# Designing a nanobody against a bacterial HEAT repeat protein

The target, a bacterial HEAT repeat domain-containing protein: MRRAVTEGLRIWTSRDYFKQHPEIAVQLLSKLNDDESEYVRKSVGNALKDISKKHEKLVINELEQWDLSKKTINQVYKYAMKYIQKKGGHAL

The starting nanobody: ELQLVESGGGLVQAGGSLTVSCAASGDGLFFYAIGWSRQAPGKERELVAEISLGRTITYADTVKGRFTISRDNAKNTLYLQMNSLKPEDTAMYYCAARQGKNSRYSTYHWGQGTQVTVSG

Backbone model:
Amino acid sequence: MRRAVTEGLRIWTSRDYFKQHPEIAVQLLSKLNDDESEYVRKSVGNALKDISKKHEKLVINELEQWDLSKKTINQVYKYAMKYIQKKGGHAL
Amino acid sequence: ELQLVESGGGLVQAGGSLTVSCAASGDGLFFYAIGWSRQAPGKERELVAEISLGRTITYADTVKGRFTISRDNAKNTLYLQMNSLKPEDTAMYYCAARQGKNSRYSTYHWGQGTQVTVSG
């Protein structure tokens, strides 16, 4: 069975649930941050990005616990940070 | 791999101003908690200013109100504007970037430093 495809579909179908339960969503998405499928990793990163729009501290606190030296995890991290990065803009 | 190069240090009189810069290459600075540390001769390196991933800015008590940290996304560059300089601000100034707060997984990148000397 294609675990990565199945978990990707599960993430998509439950996105409204995750809006109501962001701490749960962040925990579940974090377990997939090193999935073998780039599709799943991109989906995880984009979901975390969306959560960060209203729950920035929650997402940043989790991301800082990750092994960011691992290339696959760093990739998810960079997807997840895209909204926060844009807000970081020119000169604070 | 992230690389950091400081510049803009020099000799300045007490009460003067100076800006030091840190140019980054190899990766985007905005993926890191980034800041400035300094080391005076015979002293331990101390944090001067830092921008967290959440964009919270922290200053050492000894520089609050005098120093301003900033960054420029387009230039991938970090700055430290230093005003009202004092002889005790004399130090080697280092740019630093880190990812992660977990010490097991934390990665630190340091530049080679730029010397700031405040006379008078």

The target site includes helical residues from Glu56 to Gln65 and Asn74 to Gly88, a loop carrying Trp66, Asp67 and Leu68, and a tail ending at Leu92. Residues are numbered sequentially along each chain, with no antibody scheme. All structures and binding changes here are computed, and none has been checked by measurement.

## 1. Position 31

Problem: Binder Phe31, in CDR1, lies against target Tyr77, Lys78, Met81 and Gln85, and its backbone hydrogen-bonds to Tyr77. What does tyrosine in place of Phe31 do?

Solution: Predicted affinity is essentially unchanged, so the start remains the running best. Tyrosine keeps those contacts and adds a hydrogen bond to target Gln85, perhaps only repaying the cost of shedding water.

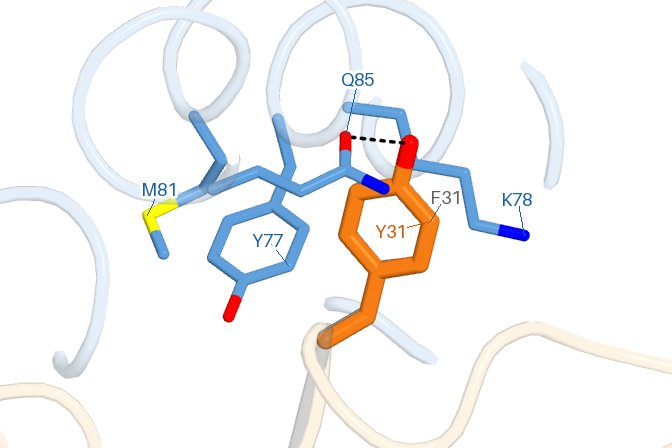
Tyrosine (new, orange) in place of Phe31 (old, gray), with target Tyr77, Lys78, Met81 and Gln85 (blue). In every panel, a dashed line is a polar contact in that particular model; the discussion ignores those that don't recur across predictions.

## 2. Positions 31, 51 and 57

Problem: Binder Phe31 rests on the helix around target Met81, while CDR2's Ile51 and Ile57 touch target Leu92. What follows from valine in place of Phe31, alanine in place of Ile51 and threonine in place of Ile57?

Solution: A large predicted loss, with no reliable model of the complex. All three mutations remove hydrophobic surface, a plausible cause, but none can be singled out.

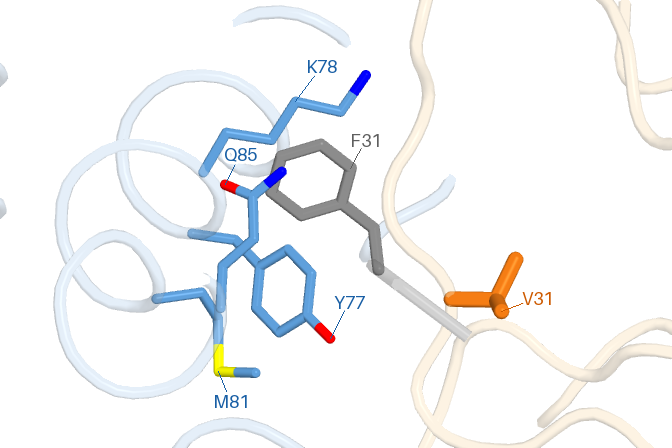
Valine in place of Phe31, overlaid on the earlier pose, with target Tyr77 and Met81.

## 3. Positions 55 and 105

Problem: CDR2's Arg55 forms a salt bridge with target Glu56, touches Leu92 and lies near the like-charged Lys87. CDR3's Tyr105 leans on target Trp66 and Asp67. How do tyrosine in place of Arg55 and aspartate in place of Tyr105 fare?

Solution: The mutant is expected to be a much weaker binder, and its placement is uncertain. Losing the salt bridge, the ring's packing or both may be responsible.

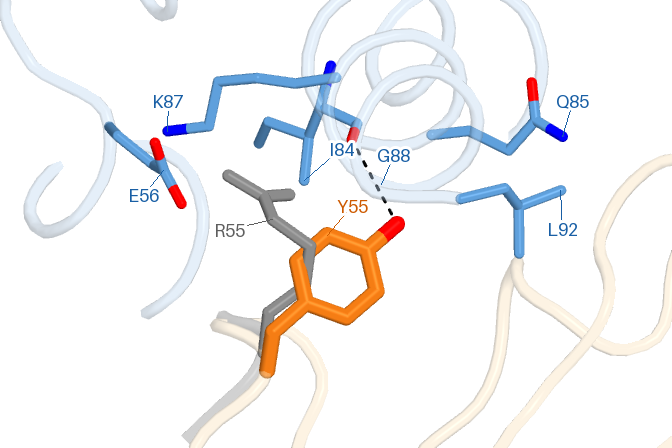
Tyrosine in place of Arg55, with target Glu56, Lys87 and Leu92.

## 4. Position 55

Problem: Binder Arg55 has both a negative and a positive target neighbor, Glu56 and Lys87. What happens with aspartate in place of Arg55?

Solution: Predicted affinity decreases, and no dependable pose emerges. Pairing with target Glu56 probably matters more than relieving repulsion from Lys87.

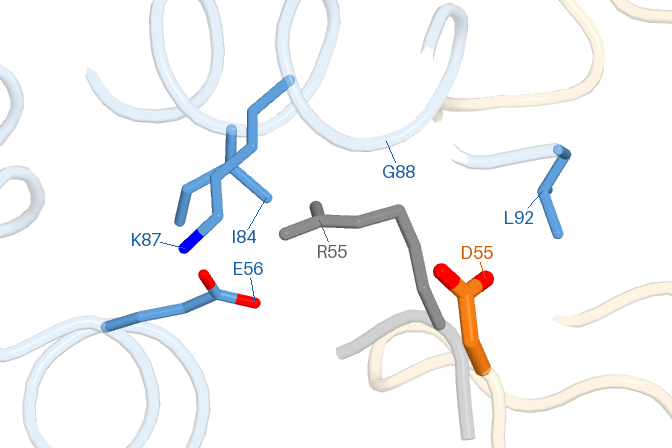
Aspartate in place of Arg55, with target Glu56 and Lys87.

## 5. Positions 30 and 54

Problem: CDR1's Phe30 rests against target Gln85, and CDR2's Gly54 grazes target Glu56 and Ile60. What about serine in place of Phe30 and alanine in place of Gly54?

Solution: This mutant is predicted to bind more tightly and becomes the running best. Ser30 hydrogen-bonds to target Gln85, Ala54 stays in marginal contact, and binder Gln99 loses its hydrogen bond to target Asn74. A small polar partner may suit the target's amide, or alanine may steady CDR2.

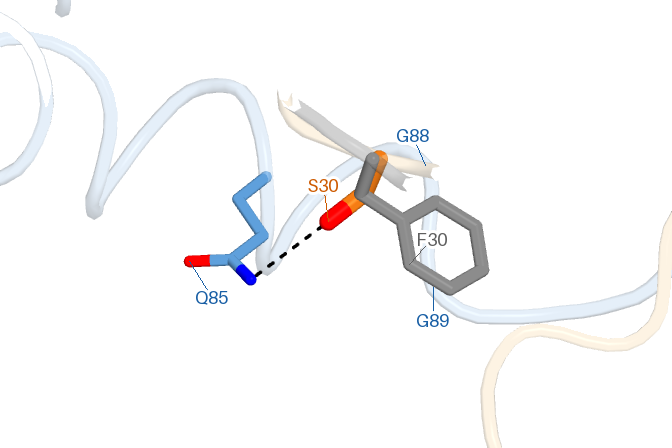
Serine in place of Phe30, with target Gln85, Gly88 and Gly89.

## 6. Position 51

Problem: Binder Ile51 touches target Leu92 in the starting design. What is the effect of proline in place of Ile51?

Solution: Predicted affinity decreases sharply, leaving no trustworthy pose. Proline lacks a backbone NH and may distort the strand leading into CDR2.

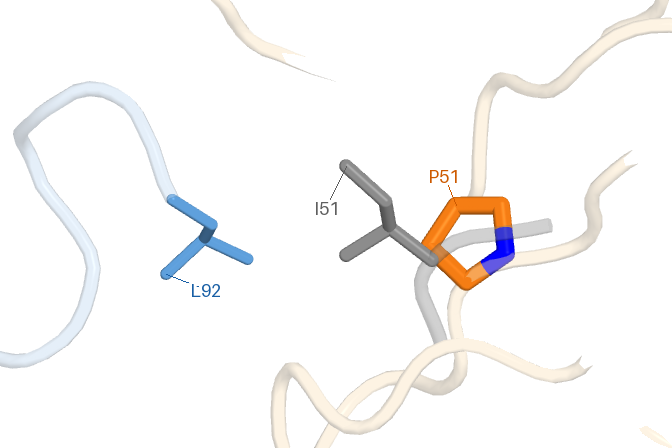
Proline in place of Ile51, overlaid on the earlier pose, with target Leu92.

## 7. Positions 100 and 101

Problem: In CDR3, Gly100 brushes target Glu64 and Lys101 lies against it. How do asparagine in place of Gly100 and asparagine in place of Lys101 compare?

Solution: The pair is predicted to bind more weakly. Asn100 touches target Glu64 and hydrogen-bonds to the Trp66 backbone, and Asn101 hydrogen-bonds to target Glu64. However, binder Tyr105 leaves target Trp66, and the new bonds may not cover that cost and the lost positive charge.

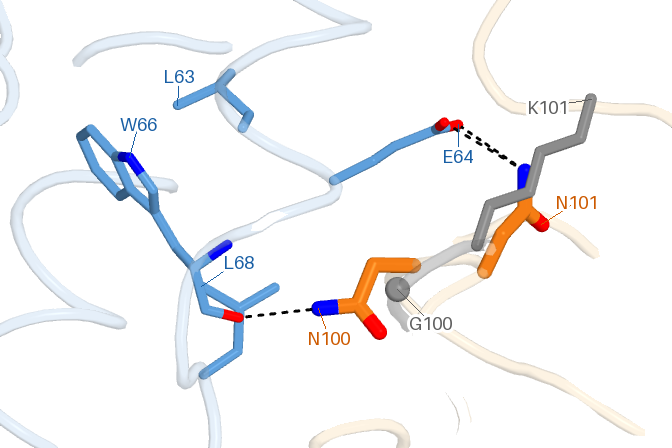
Asparagines in place of Gly100 and Lys101, with target Glu64 and Trp66.

## 8. Positions 55 and 99

Problem: Binder Arg55 pairs with target Glu56 and touches Lys87, while CDR3's Gln99 meets target Leu68. What comes of tyrosine in place of Arg55 and tryptophan in place of Gln99?

Solution: A much weaker binder is expected, with no well-defined pose. The missing arginine could suffice to explain it, so tryptophan's own effect is unknown.

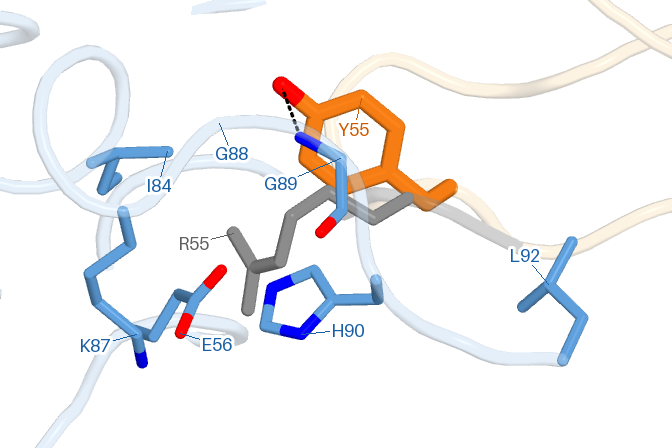
Tyrosine in place of Arg55, with target Glu56, Lys87 and His90.

## 9. Position 101

Problem: Binder Lys101 lies along target Glu64. What does tyrosine in place of Lys101 do?

Solution: It brings a large predicted loss, and the complex cannot be modelled confidently. A flexible, positive side chain probably suits this acidic neighbor better than a bulky ring.

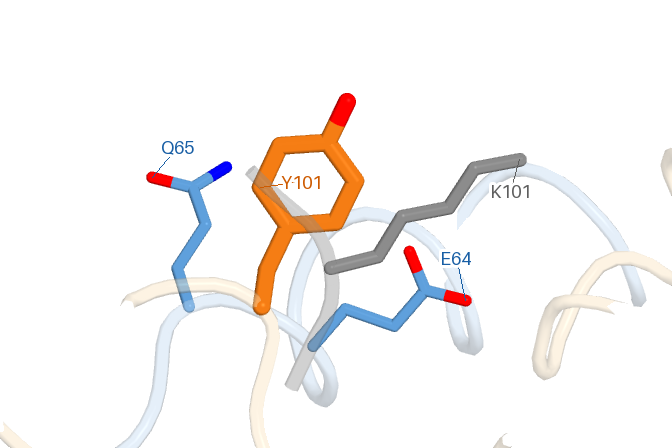
Tyrosine in place of Lys101, with target Glu64 and Gln65.

## 10. Positions 31 and 55

Problem: Binder Phe31 covers target Tyr77 and Met81, and binder Arg55 pairs with target Glu56. What happens with glutamine in place of Phe31 and tyrosine in place of Arg55?

Solution: The mutant is predicted to bind far more weakly. Its contacts are uncertain, but it presumably gives up both aromatic packing and a salt bridge.

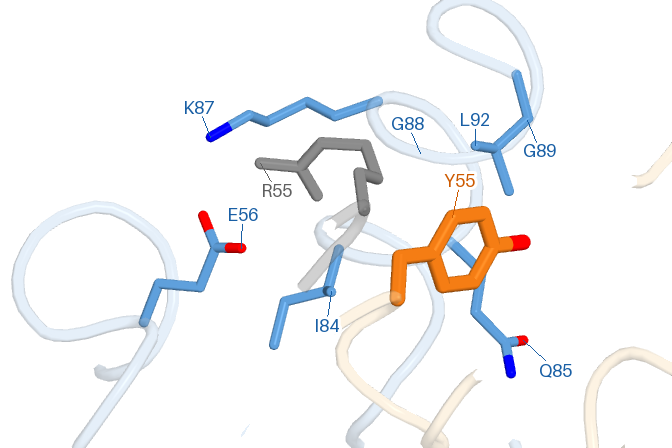
Tyrosine in place of Arg55, with target Glu56, Ile84 and Lys87.

## 11. Positions 55 and 100

Problem: Binder Arg55 bridges to target Glu56, while binder Gly100 only skims target Glu64. How do asparagine in place of Arg55 and lysine in place of Gly100 fare?

Solution: Predicted affinity decreases greatly, and the pose is unreliable. Net charge is preserved, which suggests that where the charge sits matters.

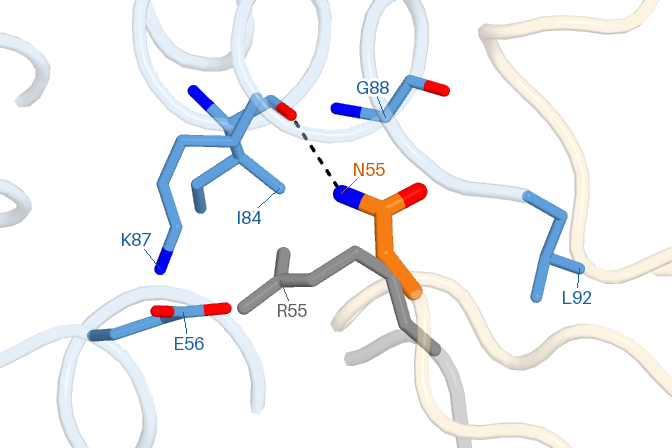
Asparagine in place of Arg55, with target Glu56 and Lys87.

## 12. Position 28

Problem: CDR1's Gly28 has no lasting contact with the target. What does glutamate in place of Gly28 change?

Solution: Predicted affinity increases, and the mutation joins the running best. Glu28 hydrogen-bonds to target Gln85, probably helping by reaching an amide that glycine cannot.

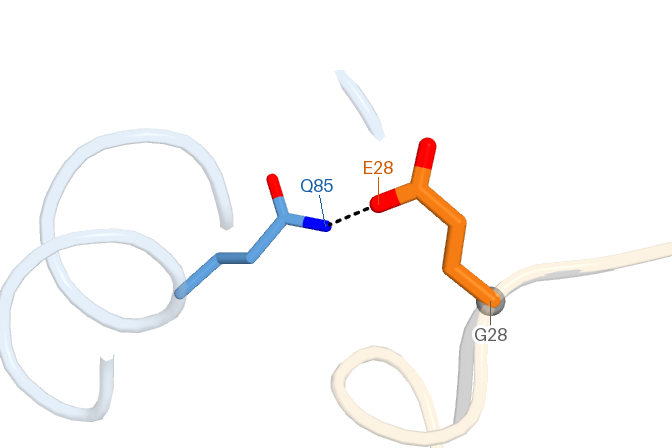
Glutamate in place of Gly28, with target Gln85.

## 13. Position 55

Problem: Besides pairing with target Glu56, binder Arg55 now rests on target Lys87 and Gly88. What about leucine in place of Arg55?

Solution: The predicted loss is large. Leu55 retains only the contact with target Gly88. As with aspartate, the missing salt bridge is the likely cause.

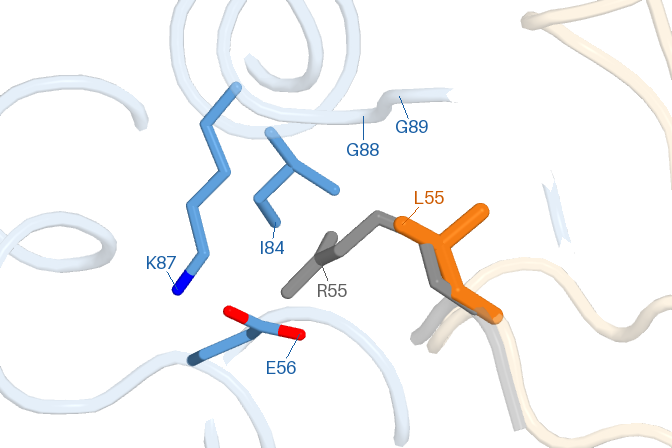
Leucine in place of Arg55, with target Glu56, Lys87 and Gly88.

## 14. Positions 28, 52 and 104

Problem: Binder Glu28 hydrogen-bonds to target Gln85; CDR2's Ser52 and CDR3's Arg104 have no regular target partner. What follows from aspartate in place of Glu28, aspartate in place of Ser52 and lysine in place of Arg104?

Solution: Predicted binding stays about level, and the running best is retained. Asp28 keeps the hydrogen bond, so either acid seems to serve. The other two remain out of steady contact, and binder Ile51 regains target Leu92.

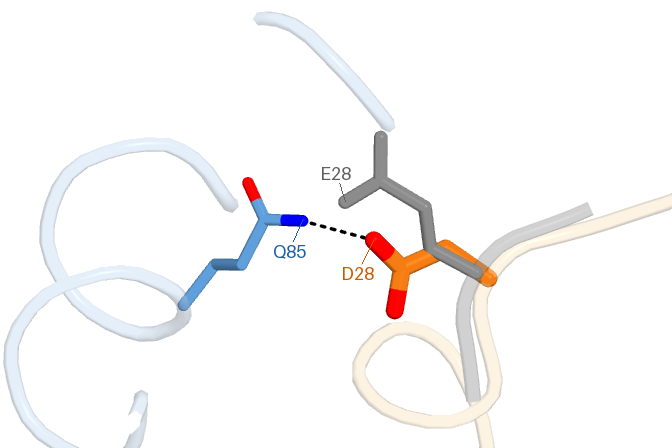
Aspartate in place of Glu28, with target Gln85.

## 15. Positions 34, 52 and 103

Problem: Ile34, Ser52 and Ser103, one in each CDR, make no consistent target contact. What happens with threonine in place of Ile34, aspartate in place of Ser52 and proline in place of Ser103?

Solution: The mutant is expected to be a stronger binder, and all three mutations are carried forward. None contacts the target steadily, but binder framework residues Arg71 and Asn73 gain backbone-to-backbone hydrogen bonds with target Leu92 and His90, respectively. Binder Arg55 also trades target Gly88 for Leu92. The benefit may be indirect, through loop shape, and cannot be assigned to one mutation.

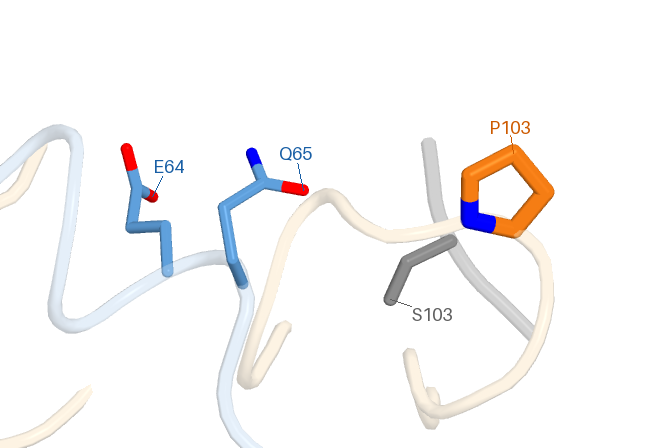
Proline in place of Ser103, with target Glu64 and Gln65.

## 16. Positions 27 and 105

Problem: CDR1's Asp27 forms a salt bridge with target Lys78, and binder Tyr105 lies on target Trp66 and Asp67. How do asparagine in place of Asp27 and aspartate in place of Tyr105 fare?

Solution: The pair is predicted to bind much more weakly. Asn27 merely grazes target Asn74, and Asp105 disengages, perhaps repelled by target Asp67. Binder Arg98 loses its salt bridge to target Glu64, and binder Asn102 its hydrogen bonds to target Glu64 and Gln65, suggesting that CDR3 loosens.

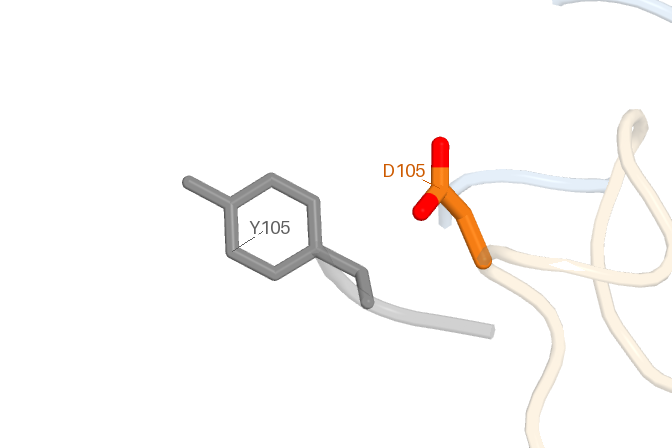
Aspartate in place of Tyr105, with the earlier binder overlaid on the new pose and no target residue near enough to draw.

## 17. Positions 55 and 101

Problem: Binder Arg55 pairs with target Glu56. Binder Lys101 now holds target Glu64 through packing, a salt bridge and a backbone hydrogen bond. What about lysine in place of Arg55 and glutamate in place of Lys101?

Solution: Predicted affinity decreases steeply, with no credible pose. Target Glu64 probably repels the new glutamate, so whether lysine can replace the arginine remains open.

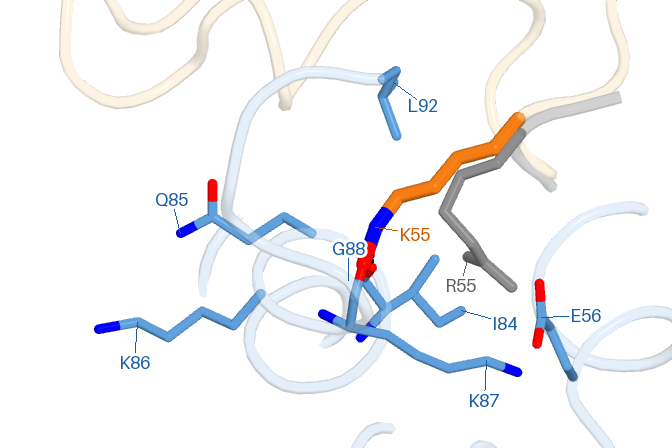
Lysine in place of Arg55, with target Glu56, Lys87 and Leu92.

## 18. Positions 27 and 105

Problem: Binder Asp27 pairs with target Lys78, and binder Tyr105 covers target Trp66 and Asp67. What do glutamine in place of Asp27 and arginine in place of Tyr105 do?

Solution: A weaker binder is expected. Gln27 only hydrogen-bonds to target Lys78, and Arg105 touches only target Asp67. Binder Gln99 regains its bond to target Asn74, while binder Asn102 loses one to target Gln65. Both replacements seem to do just part of the old job.

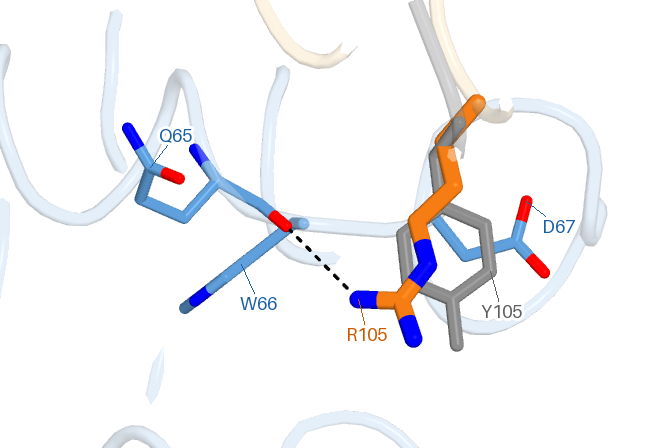
Arginine in place of Tyr105, with target Gln65, Trp66 and Asp67.

## 19. Positions 31, 100 and 105

Problem: Binder Phe31 sits around target Met81, binder Gly100 skims target Glu64 and Leu68, and binder Tyr105 meets target Trp66 and Asp67. What comes of tyrosine in place of Phe31, arginine in place of Gly100 and glutamine in place of Tyr105?

Solution: The result is a predicted loss. Tyr31 adds hydrogen bonds to target Lys82 and Gln85, Arg100 touches target Trp66 and bonds to its backbone, and binder Ile51 meets target Leu92. But Gln105 loses contact, and binder Asn102 releases target Glu64 and Gln65. Since Tyr31 alone is neutral in the starting design, the CDR3 mutations are the likelier cause.

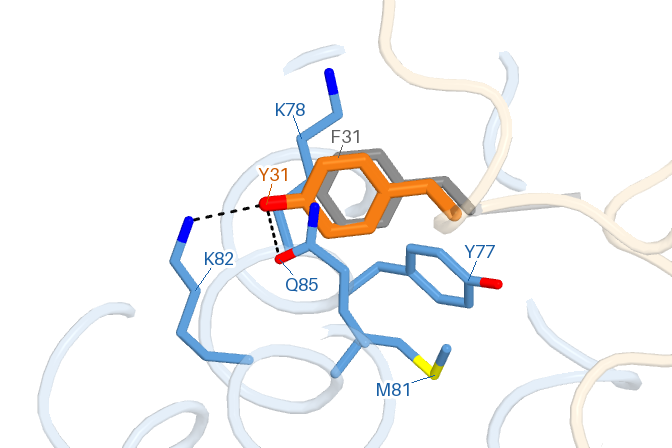
Tyrosine in place of Phe31, with target Tyr77, Met81, Lys82 and Gln85.

## What this target wants

The overall best is mutant 15: ELQLVESGGGLVQAGGSLTVSCAASGDELSFYATGWSRQAPGKERELVAEIDLARTITYADTVKGRFTISRDNAKNTLYLQMNSLKPEDTAMYYCAARQGKNPRYSTYHWGQGTQVTVSG

It carries Glu28, Ser30, Thr34, Asp52, Ala54 and Pro103, has a confidently modelled interface, and is predicted to bind far more tightly than the start.

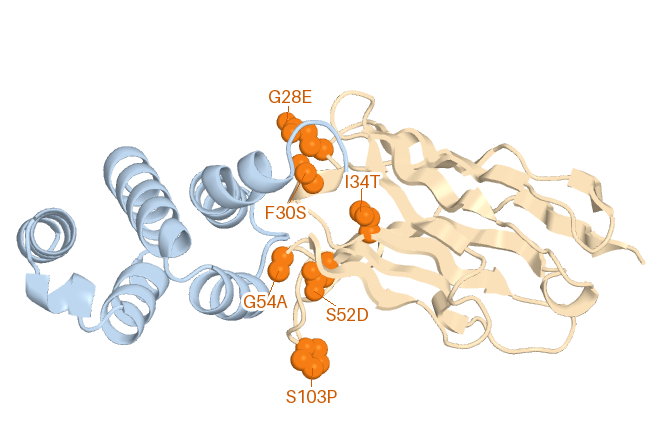
The final complex, with the target pale blue, the binder pale orange and side chains that differ from the start as orange spheres.

The predictions favor matched charges around a hydrophobic center. Binder Arg55 pairs with target Glu56, binder Arg98 and Lys101 with target Glu64, and binder Asp27 with target Lys78. An aromatic ring at binder position 31 covers target Tyr77 and Met81, and binder Leu53 rests on target Ile60, Glu64 and Met81.

At the edges, they favor hydrogen-bonding partners for target Gln85 at binder positions 28 and 30, and tyrosine at binder position 105 against target Trp66 and Asp67. Backbone hydrogen bonds join CDR3 to target Glu64, and the framework to the target's tail.

They disfavor replacing binder Arg55 or Lys101 and putting proline at position 51. On the evidence of combined mutations only, they also disfavor removing the binder's rings at 31 and 105, neutralizing Asp27 or enlarging Gly100. Extra hydrogen bonds appear to be worth little when they come at the expense of these existing contacts.